Acylphosphatase minibinder: changes at the Arg/Phe loop site

The site on this acylphosphatase, from a Spirochaetota bacterium, asks two opposite things of a binder. An exposed aromatic ring and its greasy neighbors call for nonpolar cover, while arginines close by call for acids. A neighboring helix adds a glutamate, which calls for the reverse charge. The binder is an 85-residue helical minibinder. All structures here, and all effects on binding, are computed from predicted models of the interface; none is measured.

Target sequence: MPGVRKHLIIRGRVQGVFYRVSFQERAFALDVTGWVKNNYEGSVEAVIEGSEGSIDKLIKWCYHGPRGASVTDVEVKSEEHTGSFNTLSIKHGGW

Starting binder sequence: ESIFDIFDEDDVENLASIDSIEIFRAVARSLARYLRRKGRYDLALAVLEALDEASSSRSSRLSRRERRNLVRRLRRIIEEVRRSQ

The predicted pose of the binder on its target:
């Protein structure tokens, strides 16, 4: 069965709290691939692929995040699965 | 790649505030993974040994003494890497 792909925007006090490294560790444990990055405006953005169950578990965690985070919103958009990722990478914000 | 591709400046400044073994584990494993990619197997091992020492506690939280010791060790390693870049 093909997996699922989700595009996430995570808002709140989510930068400076080790959200990206915690996200990555959780994704590795769930065999979820993709990327996660800090956006300039303060959100954390991710694109993730994996089994439906693993993706659901990771998104559920995203609503809480690591200790110290204060998540106010998780925007989730479904996308067409591509299978293009080999790992879960932390991306630089691009500046 | 630089260590700042994994940790931005806010993350490095906030190492002292880590009081969760889960967060410390994530930071330590991410740093060790980076150090292995840079060929610094000695430092990667040192990071993982610090994690093992912290994980001997049954608590999900670090004691104040444990936190202080572990943060000091991680900071020293991060600063050594930054100076070598």
């Amino acid at each position: 069965m093909p997996g699922v792909r989700k595009h996430l925007i995570i808002r709140g006090r989510v930068q400076g709290v080790f959200y990206r490294v915690s996200f990555q560790e959780r994704a590795f444990a769930l065999d979820v691939t993709g990327w996660v990055k800090n956006n300039y405006e303060g959100s954390v953005e991710a694109v993730i692929e994996g089994s439906e169950g693993s993706i659901d578990k990771l998104i559920k965690w995203c609503y809480h995040g690591p200790r110290g985070a204060s998540v106010t919103d998780v925007e989730v958009k479904s996308e067409e699965h591509t299978g293009s990722f080999n790992t879960l990478s932390i991306k630089h914000g691009g500046w | 790649e630089s260590i700042f591709d994994i940790f931005d400046e806010d993350d490095v400044e906030n190492l002292a505030s880590i009081d969760s073994i889960e967060i410390f584990r994530a930071v330590a494993r991410s740093l060790a993974r980076y150090l292995r990619r840079k060929g610094r197997y000695d430092l990667a091992l040192a990071v993982l040994e610090a994690l093992d020492e912290a994980s001997s506690s049954r608590s999900s939280r670090l004691s104040r003494r444990e936190r202080r010791n572990l943060v000091r060790r991680l900071r020293r390693i991060i600063e050594e890497v930054r100076r070598s870049q």

In the starting model, the binder's Leu15, Ile18, Ile23 and Val27 cover the target's Phe18. The binder's Asp8 and Asp11 pair with the target's Arg20, and its Asp19 pairs with Arg67. On the binder's second helix, Arg29 and Arg33 face the target's Glu25. This design is the first reference. Each variant below is compared with the reference of the moment, which is replaced only when a variant is predicted to do better.

1. Record for Asp11 to Met with Ser20 to Glu: the predicted outcome is a large loss of affinity, and the reference stays. In the reference, Asp11 on the first helix packs against the target's Phe18 and pairs with Arg20, while loop residue Ser20 only grazes Arg67. With both changes the model finds no reliable placement for the binder. Methionine cannot offer Arg20 a charge, which may contribute, but the two changes are not separated.

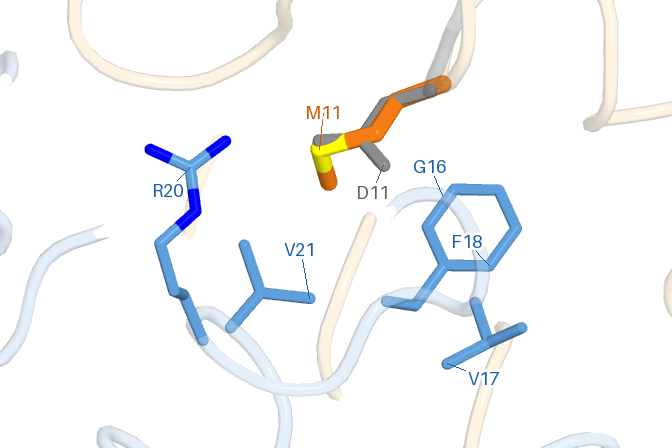
Asp11 to Met, with the old side chain in gray, the new one in orange and the target's Gly16, Val17, Phe18, Arg20 and Val21 in blue. Here and below, any dashes link polar atoms that lie close in one sampled model; only those that persist from model to model count as bonds in the text.

2. Engineered into the reference, Asp11 to Gly is predicted to loosen binding to the target, so it is not kept. Glycine has no side chain to pair with the target's Arg20, and only a faint contact with Phe18 remains. The binder's Asp10 now forms a salt bridge with Arg20. That substitute probably does not make up for what Asp11 supplied.

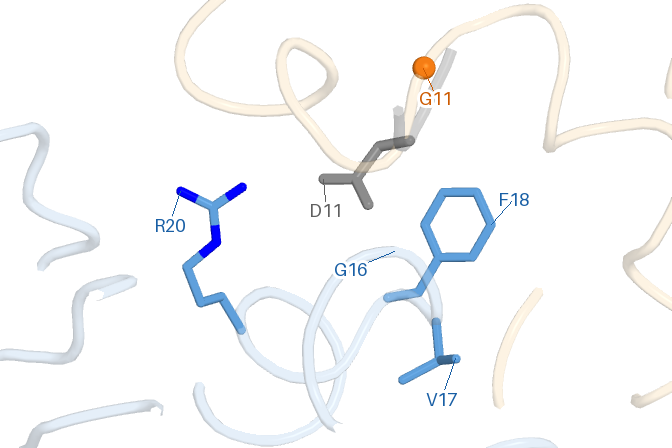
Asp11 to Gly, near the target's Gly16, Val17, Phe18 and Arg20.

3. It is Ser20 to Pro whose consequences come next: binding is predicted to worsen greatly, and the reference stands. Ser20 sits in the loop before the second helix and makes only slight contact with the target's Arg67, so little is lost there directly. The binder's placement nonetheless becomes unreliable. Proline's rigid ring restricts the backbone, which may disturb this loop.

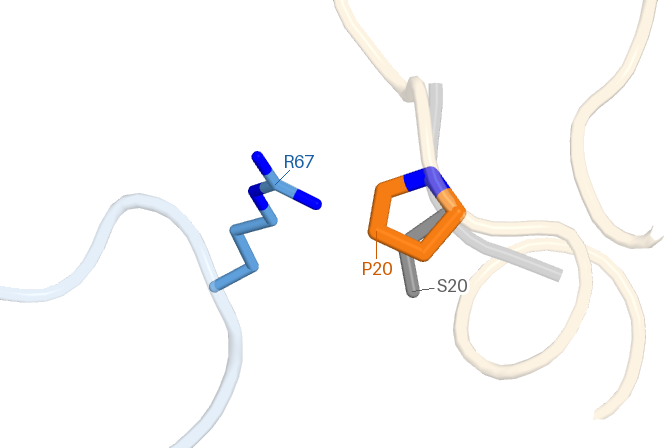
Ser20 to Pro, near the target's Arg67.

4. The interaction made by the Ile18 to Phe variant is predicted to lose strength against the reference, and the change is dropped. Ile18, in the same loop, packs on the target's Phe18. The new phenylalanine still does, and also reaches Val17. Binder residue Asp11 gains hydrogen bonds to the backbone of the target's Gly16 and Phe18, while Asn14 loses its packing on Phe18. The larger ring may fit less well, though the contacts do not settle it.

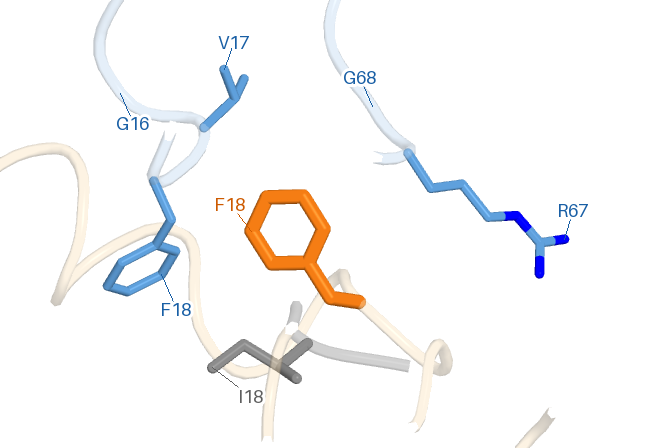
Ile18 to Phe, near the target's Gly16, Val17, Phe18, Arg67 and Gly68.

5. For the Glu13 to Arg variant, the interface is predicted to bind the target better, and Arg13 is carried forward in the new reference. Position 13 is on the first helix and has no steady contact with the target before or after the change. The swap reverses a charge, but the contacts do not explain the gain.

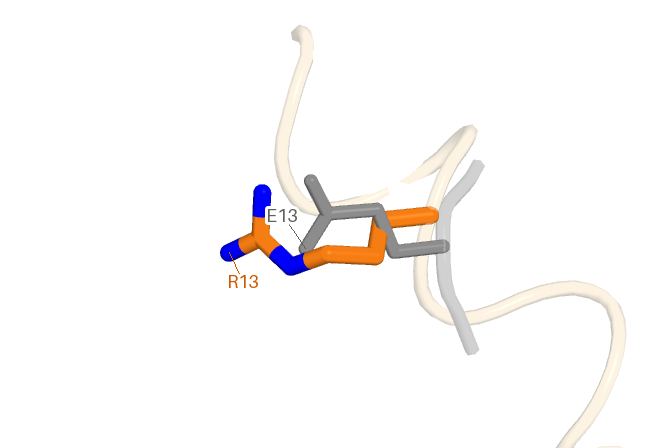
Glu13 to Arg, with no target residue close enough to be drawn.

6. Asp11 to Glu, made on top of Arg13, has a predicted outcome of improved affinity and joins the reference. Asp11 pairs with the target's Arg20. Glu11 keeps that salt bridge, packs on Gly16 and Phe18, and hydrogen-bonds to the backbone of Phe18. Nearby, the binder's Phe7 now packs on Phe18 and Asp8 hydrogen-bonds to Asn38 and the backbone of Gly16, while Asn14 no longer packs on Phe18. Glutamate's extra length, with the same charge, plausibly allows the added contacts.

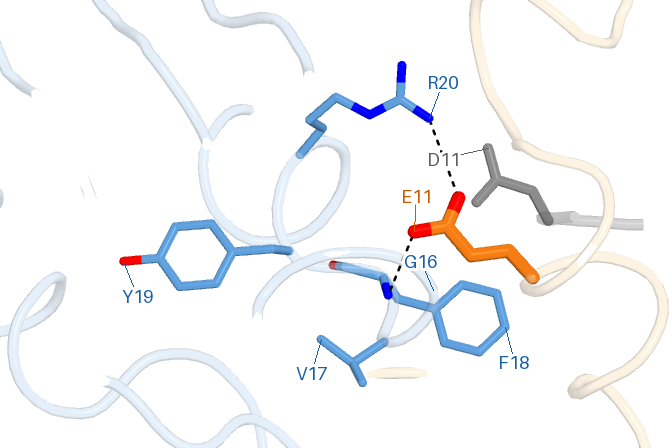
Asp11 to Glu, near the target's Gly16, Val17, Phe18, Tyr19 and Arg20.

7. With Asp8 to Asn and Val27 to Asp engineered in together, binding to the target is predicted to loosen severely; neither is kept. Loop residue Asp8 pairs with the target's Arg20 and hydrogen-bonds to Asn38 and the backbone of Gly16, while Val27 on the second helix packs on Phe18. The variant has no dependable docked position. One change removes a charge facing arginine and the other puts a charge against an aromatic ring; either could hurt, and the pair cannot be divided.

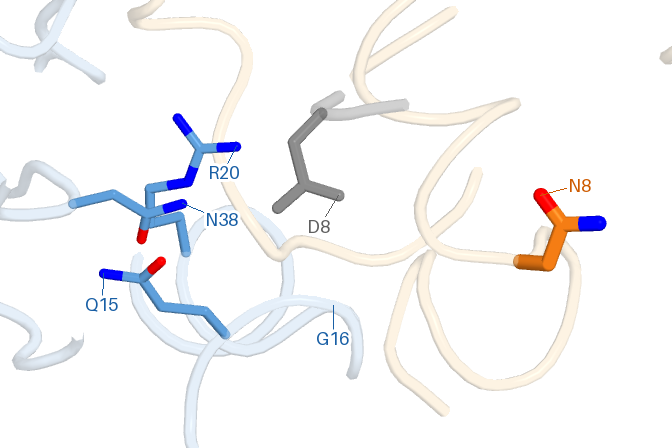
Asp8 to Asn, laid onto the reference's pose, near the target's Gln15, Gly16, Arg20 and Asn38.

8. It is Val27 to Ala that is examined here, and binding is predicted to worsen; the valine stays. Val27 packs on the target's Phe18, whereas Ala27 has only a passing contact with Val21. The binder's Ser30 gains a hydrogen bond to the target's Gln24. The likely reason for the loss is that alanine is too small to cover the Phe18 ring.

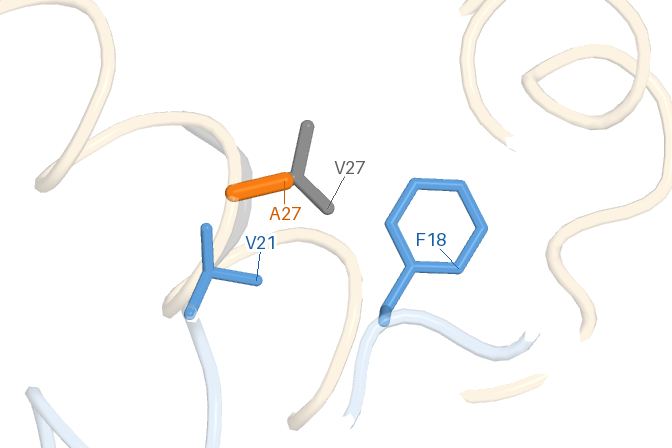
Val27 to Ala, near the target's Phe18 and Val21.

9. The interaction made by the variant with Phe4 to Tyr and Asp8 to Thr is predicted to gain strength over the reference, and both changes are carried forward. Loop position 4 has no steady target contact either way. Thr8 only skims the target's Gly16, Arg20 and Asn38, giving up Asp8's salt bridge and hydrogen bonds. Elsewhere, the backbone of the binder's Asp5 hydrogen-bonds to Arg20, and Asn14 packs on Phe18 again. Glu11 still supplies Arg20 with a charge, which may make Asp8's dispensable. Which change brings the gain is unresolved.

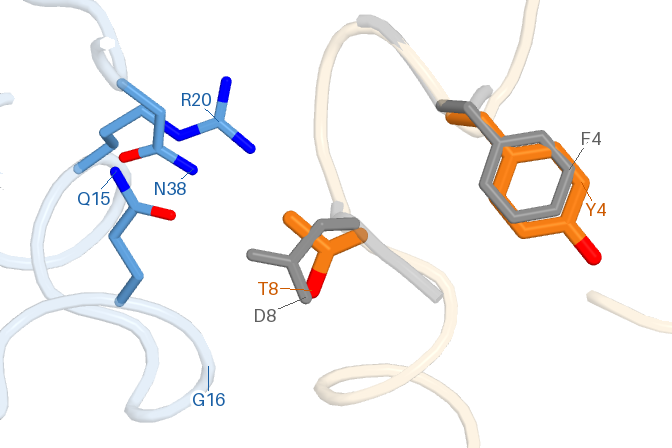
Asp8 to Thr and Phe4 to Tyr, near the target's Gln15, Gly16, Arg20 and Asn38.

10. For the Phe7 to Tyr variant, the interface is predicted to bind the target worse, and Phe7 is retained. This loop residue packs on the target's Phe18 and Val21, and so does the tyrosine. The one recorded loss is at the binder's Ser20, which stops packing on Arg67. The contacts give no clear reason for the result.

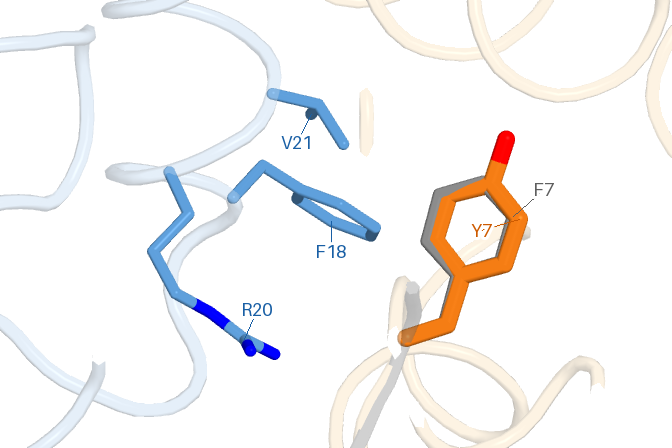
Phe7 to Tyr, near the target's Phe18, Arg20 and Val21.

11. Record for Leu15 to Phe with Ala26 to Gln: the predicted outcome is a large loss of affinity, and the reference is unchanged. On the first helix, Phe15 packs on the target's Phe18 just as Leu15 does. On the second, Ala26 packs on Val21 and Glu25; Gln26 leaves Val21, packs on Ser22 and Glu25, and hydrogen-bonds to Ser22. The binder's Arg29 loses its salt bridge with Glu25. The bulkier, polar glutamine may disturb that pairing, but the shares of the two changes are unknown.

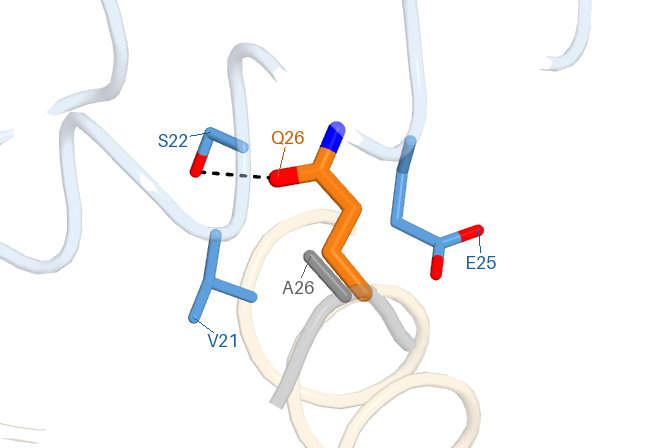
Ala26 to Gln, near the target's Val21, Ser22 and Glu25.

12. Engineered into the reference, Glu11 to Ala is predicted to loosen binding to the target by a large margin, and it is rejected. Glu11 pairs with the target's Arg20, packs on Gly16 and Phe18, and hydrogen-bonds to the backbone of Phe18. With alanine, the binder's position on the target is no longer predicted with confidence. Alanine has neither the charge nor the reach for these contacts, which probably matters.

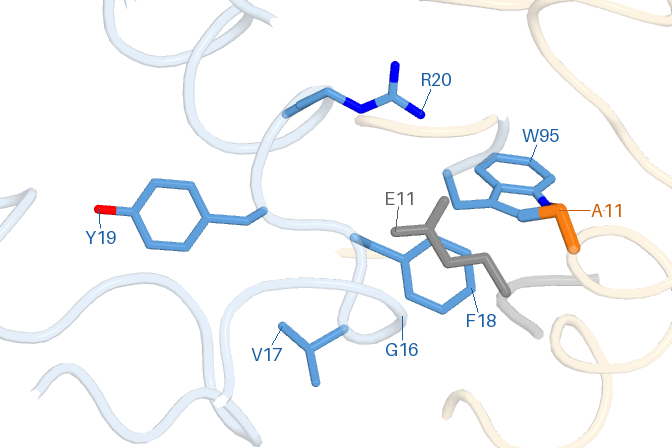
Glu11 to Ala, near the target's Gly16, Val17, Phe18, Tyr19, Arg20 and Trp95.

13. It is Phe7 to Tyr again, now with Ser30 to Ala, whose consequences are considered: binding is predicted to hold, and the reference is left as it is. Tyr7 keeps its packing on the target's Val21 but not on Phe18, and Ala30, on the second helix, packs on Val21 as Ser30 does. Glu11 loses its salt bridge with Arg20, and Asn14 loses its contacts with Gly16 and Phe18. Why binding holds despite these losses is not evident from the contacts.

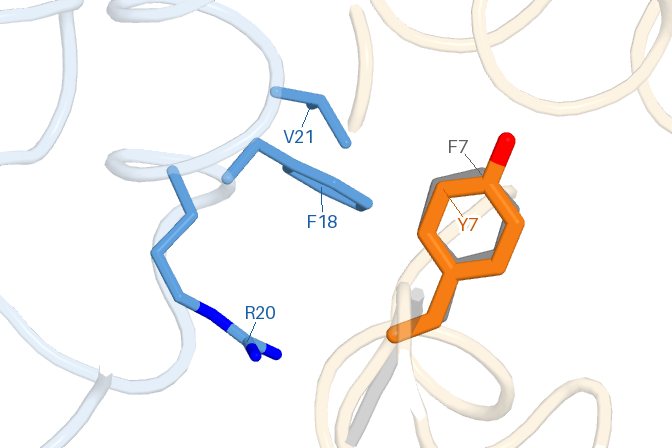
Phe7 to Tyr, in the variant that also carries Ser30 to Ala, near the target's Phe18, Arg20 and Val21.

14. The interaction made by the Asp52 to Ala variant is predicted to keep the strength of the reference, which is not replaced. Asp52 lies on the third helix and, like the alanine, has no steady contact with the target. Its distance from the interface fits the lack of effect.

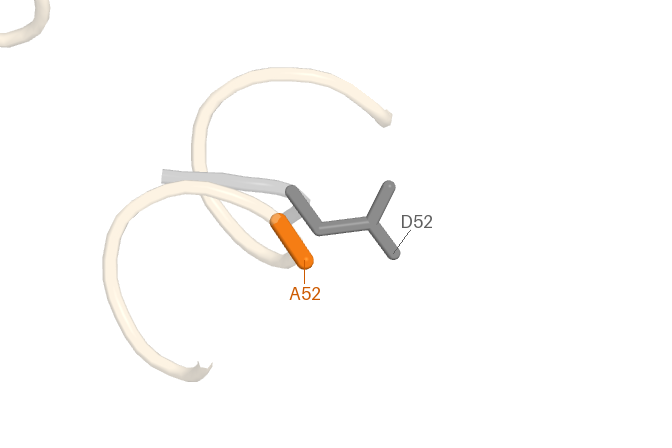
Asp52 to Ala, with no target residue close enough to be drawn.

15. For the Glu11 to Tyr variant, the interface is predicted to bind the target far worse, and Glu11 stays. The model gives no trustworthy pose from which to read new contacts. Tyrosine brings an aromatic ring but no negative charge for the target's Arg20, a likely part of the problem.

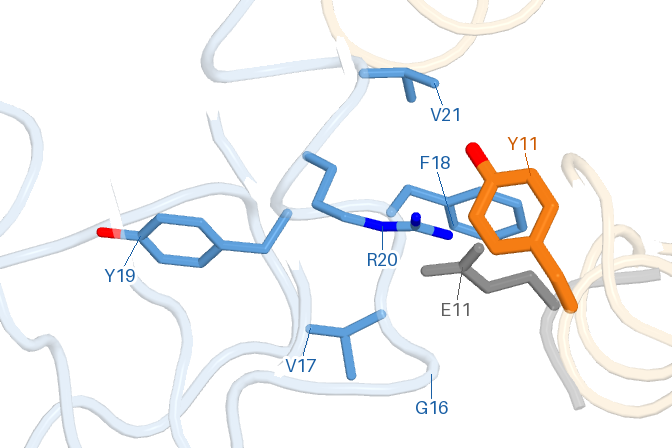
Glu11 to Tyr, laid onto the reference's pose, near the target's Gly16, Val17, Phe18, Tyr19, Arg20 and Val21.

16. Asn14 to Val has a predicted outcome of lost affinity, and the asparagine is kept. Asn14, on the first helix, packs on the target's Phe18 and hydrogen-bonds to the backbone of Gly16. Val14 keeps the packing only. Its nonpolar side chain cannot make the hydrogen bond, which may account for the loss.

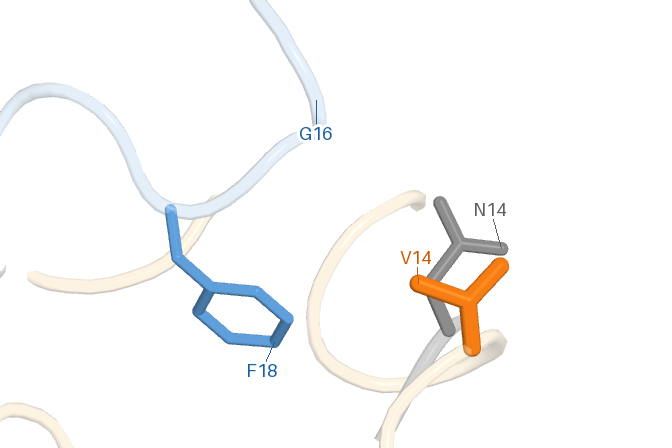
Asn14 to Val, near the target's Gly16 and Phe18.

17. Engineered into the reference, Arg29 to Asn is predicted to preserve binding to the target, without improving on it, so Arg29 remains. On the second helix, Arg29 packs on the target's Glu25 and forms a salt bridge with it. Asn29 packs there too and replaces the salt bridge with a hydrogen bond. Two binder contacts vanish elsewhere: Asp5 with His92 and Ser20 with Arg67. A polar, uncharged partner may be enough for Glu25 here.

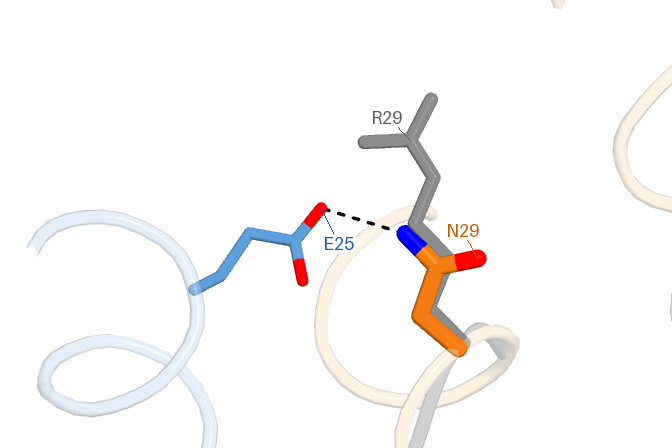
Arg29 to Asn, near the target's Glu25.

18. It is Glu11 to Arg whose effect is reported here: binding is predicted to worsen greatly, and the change is discarded. The binder again lacks a credible placement. Arginine reverses the charge at a position that pairs with the target's Arg20, so repulsion between like charges is a reasonable explanation.

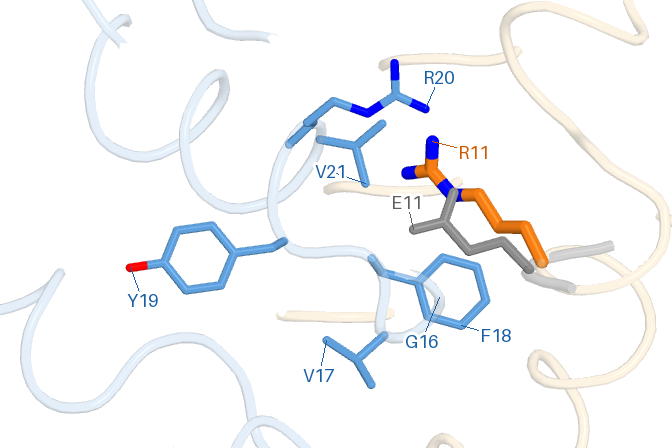
Glu11 to Arg, laid onto the reference's pose, near the target's Gly16, Val17, Phe18, Tyr19, Arg20 and Val21.

19. The interaction made by the Ala26 to His variant is predicted to lose strength against the reference, and Ala26 stays. His26 gives up the packing on the target's Val21, keeps that on Glu25, and packs on and hydrogen-bonds to Ser22. The binder's Arg29 loses its salt bridge with Glu25, and Ser20 its packing on Arg67. A larger, polar side chain seems to suit this spot less well than a small one.

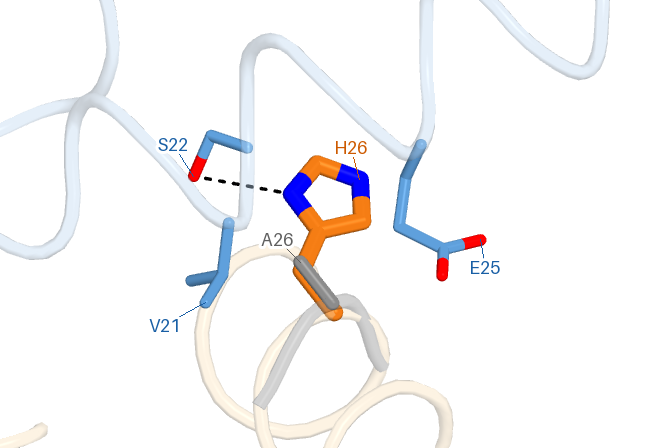
Ala26 to His, near the target's Val21, Ser22 and Glu25.

The best design overall is the variant from paragraph 9, carrying Phe4 to Tyr, Asp8 to Thr, Asp11 to Glu and Glu13 to Arg. It is predicted to bind far better than the starting design.

Final binder sequence: ESIYDIFTEDEVRNLASIDSIEIFRAVARSLARYLRRKGRYDLALAVLEALDEASSSRSSRLSRRERRNLVRRLRRIIEEVRRSQ

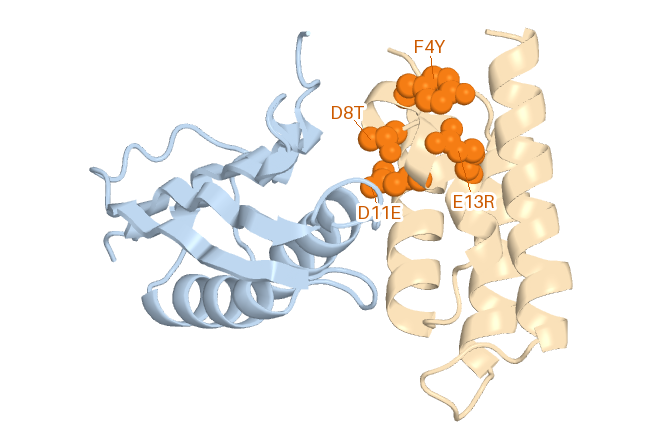
The whole final complex, with the target in pale blue, the binder in pale orange and the side chains that differ from the start as orange spheres.

What this target wants from a binder

The predictions favor an acid at binder position 11, facing the target's Arg20, and glutamate over aspartate. Glycine there is worse, and alanine, tyrosine and arginine are far worse. Methionine also fails, though only alongside a change at Ser20. The acid at position 8 looks less essential, since threonine is accepted together with Tyr4.

Around the target's Phe18, they favor nonpolar side chains of the right size. Val27 is better than alanine, and Ile18 better than phenylalanine. Asn14 is better than valine, perhaps for its hydrogen bond to Gly16, although the paired change at Phe7 and Ser30 loses that bond without a predicted penalty. Phe7 to Tyr is worse alone but neutral in that pair, so position 7 remains an open question.

Against the target's helix, position 26 favors small alanine: histidine is worse, and glutamine fares badly in company with Phe15. Position 29 needs a polar partner for Glu25, and arginine and asparagine serve equally well.

Proline at position 20 is best avoided. Away from the contacts, Asp52 can change freely, while Arg13 helps for reasons the model does not show.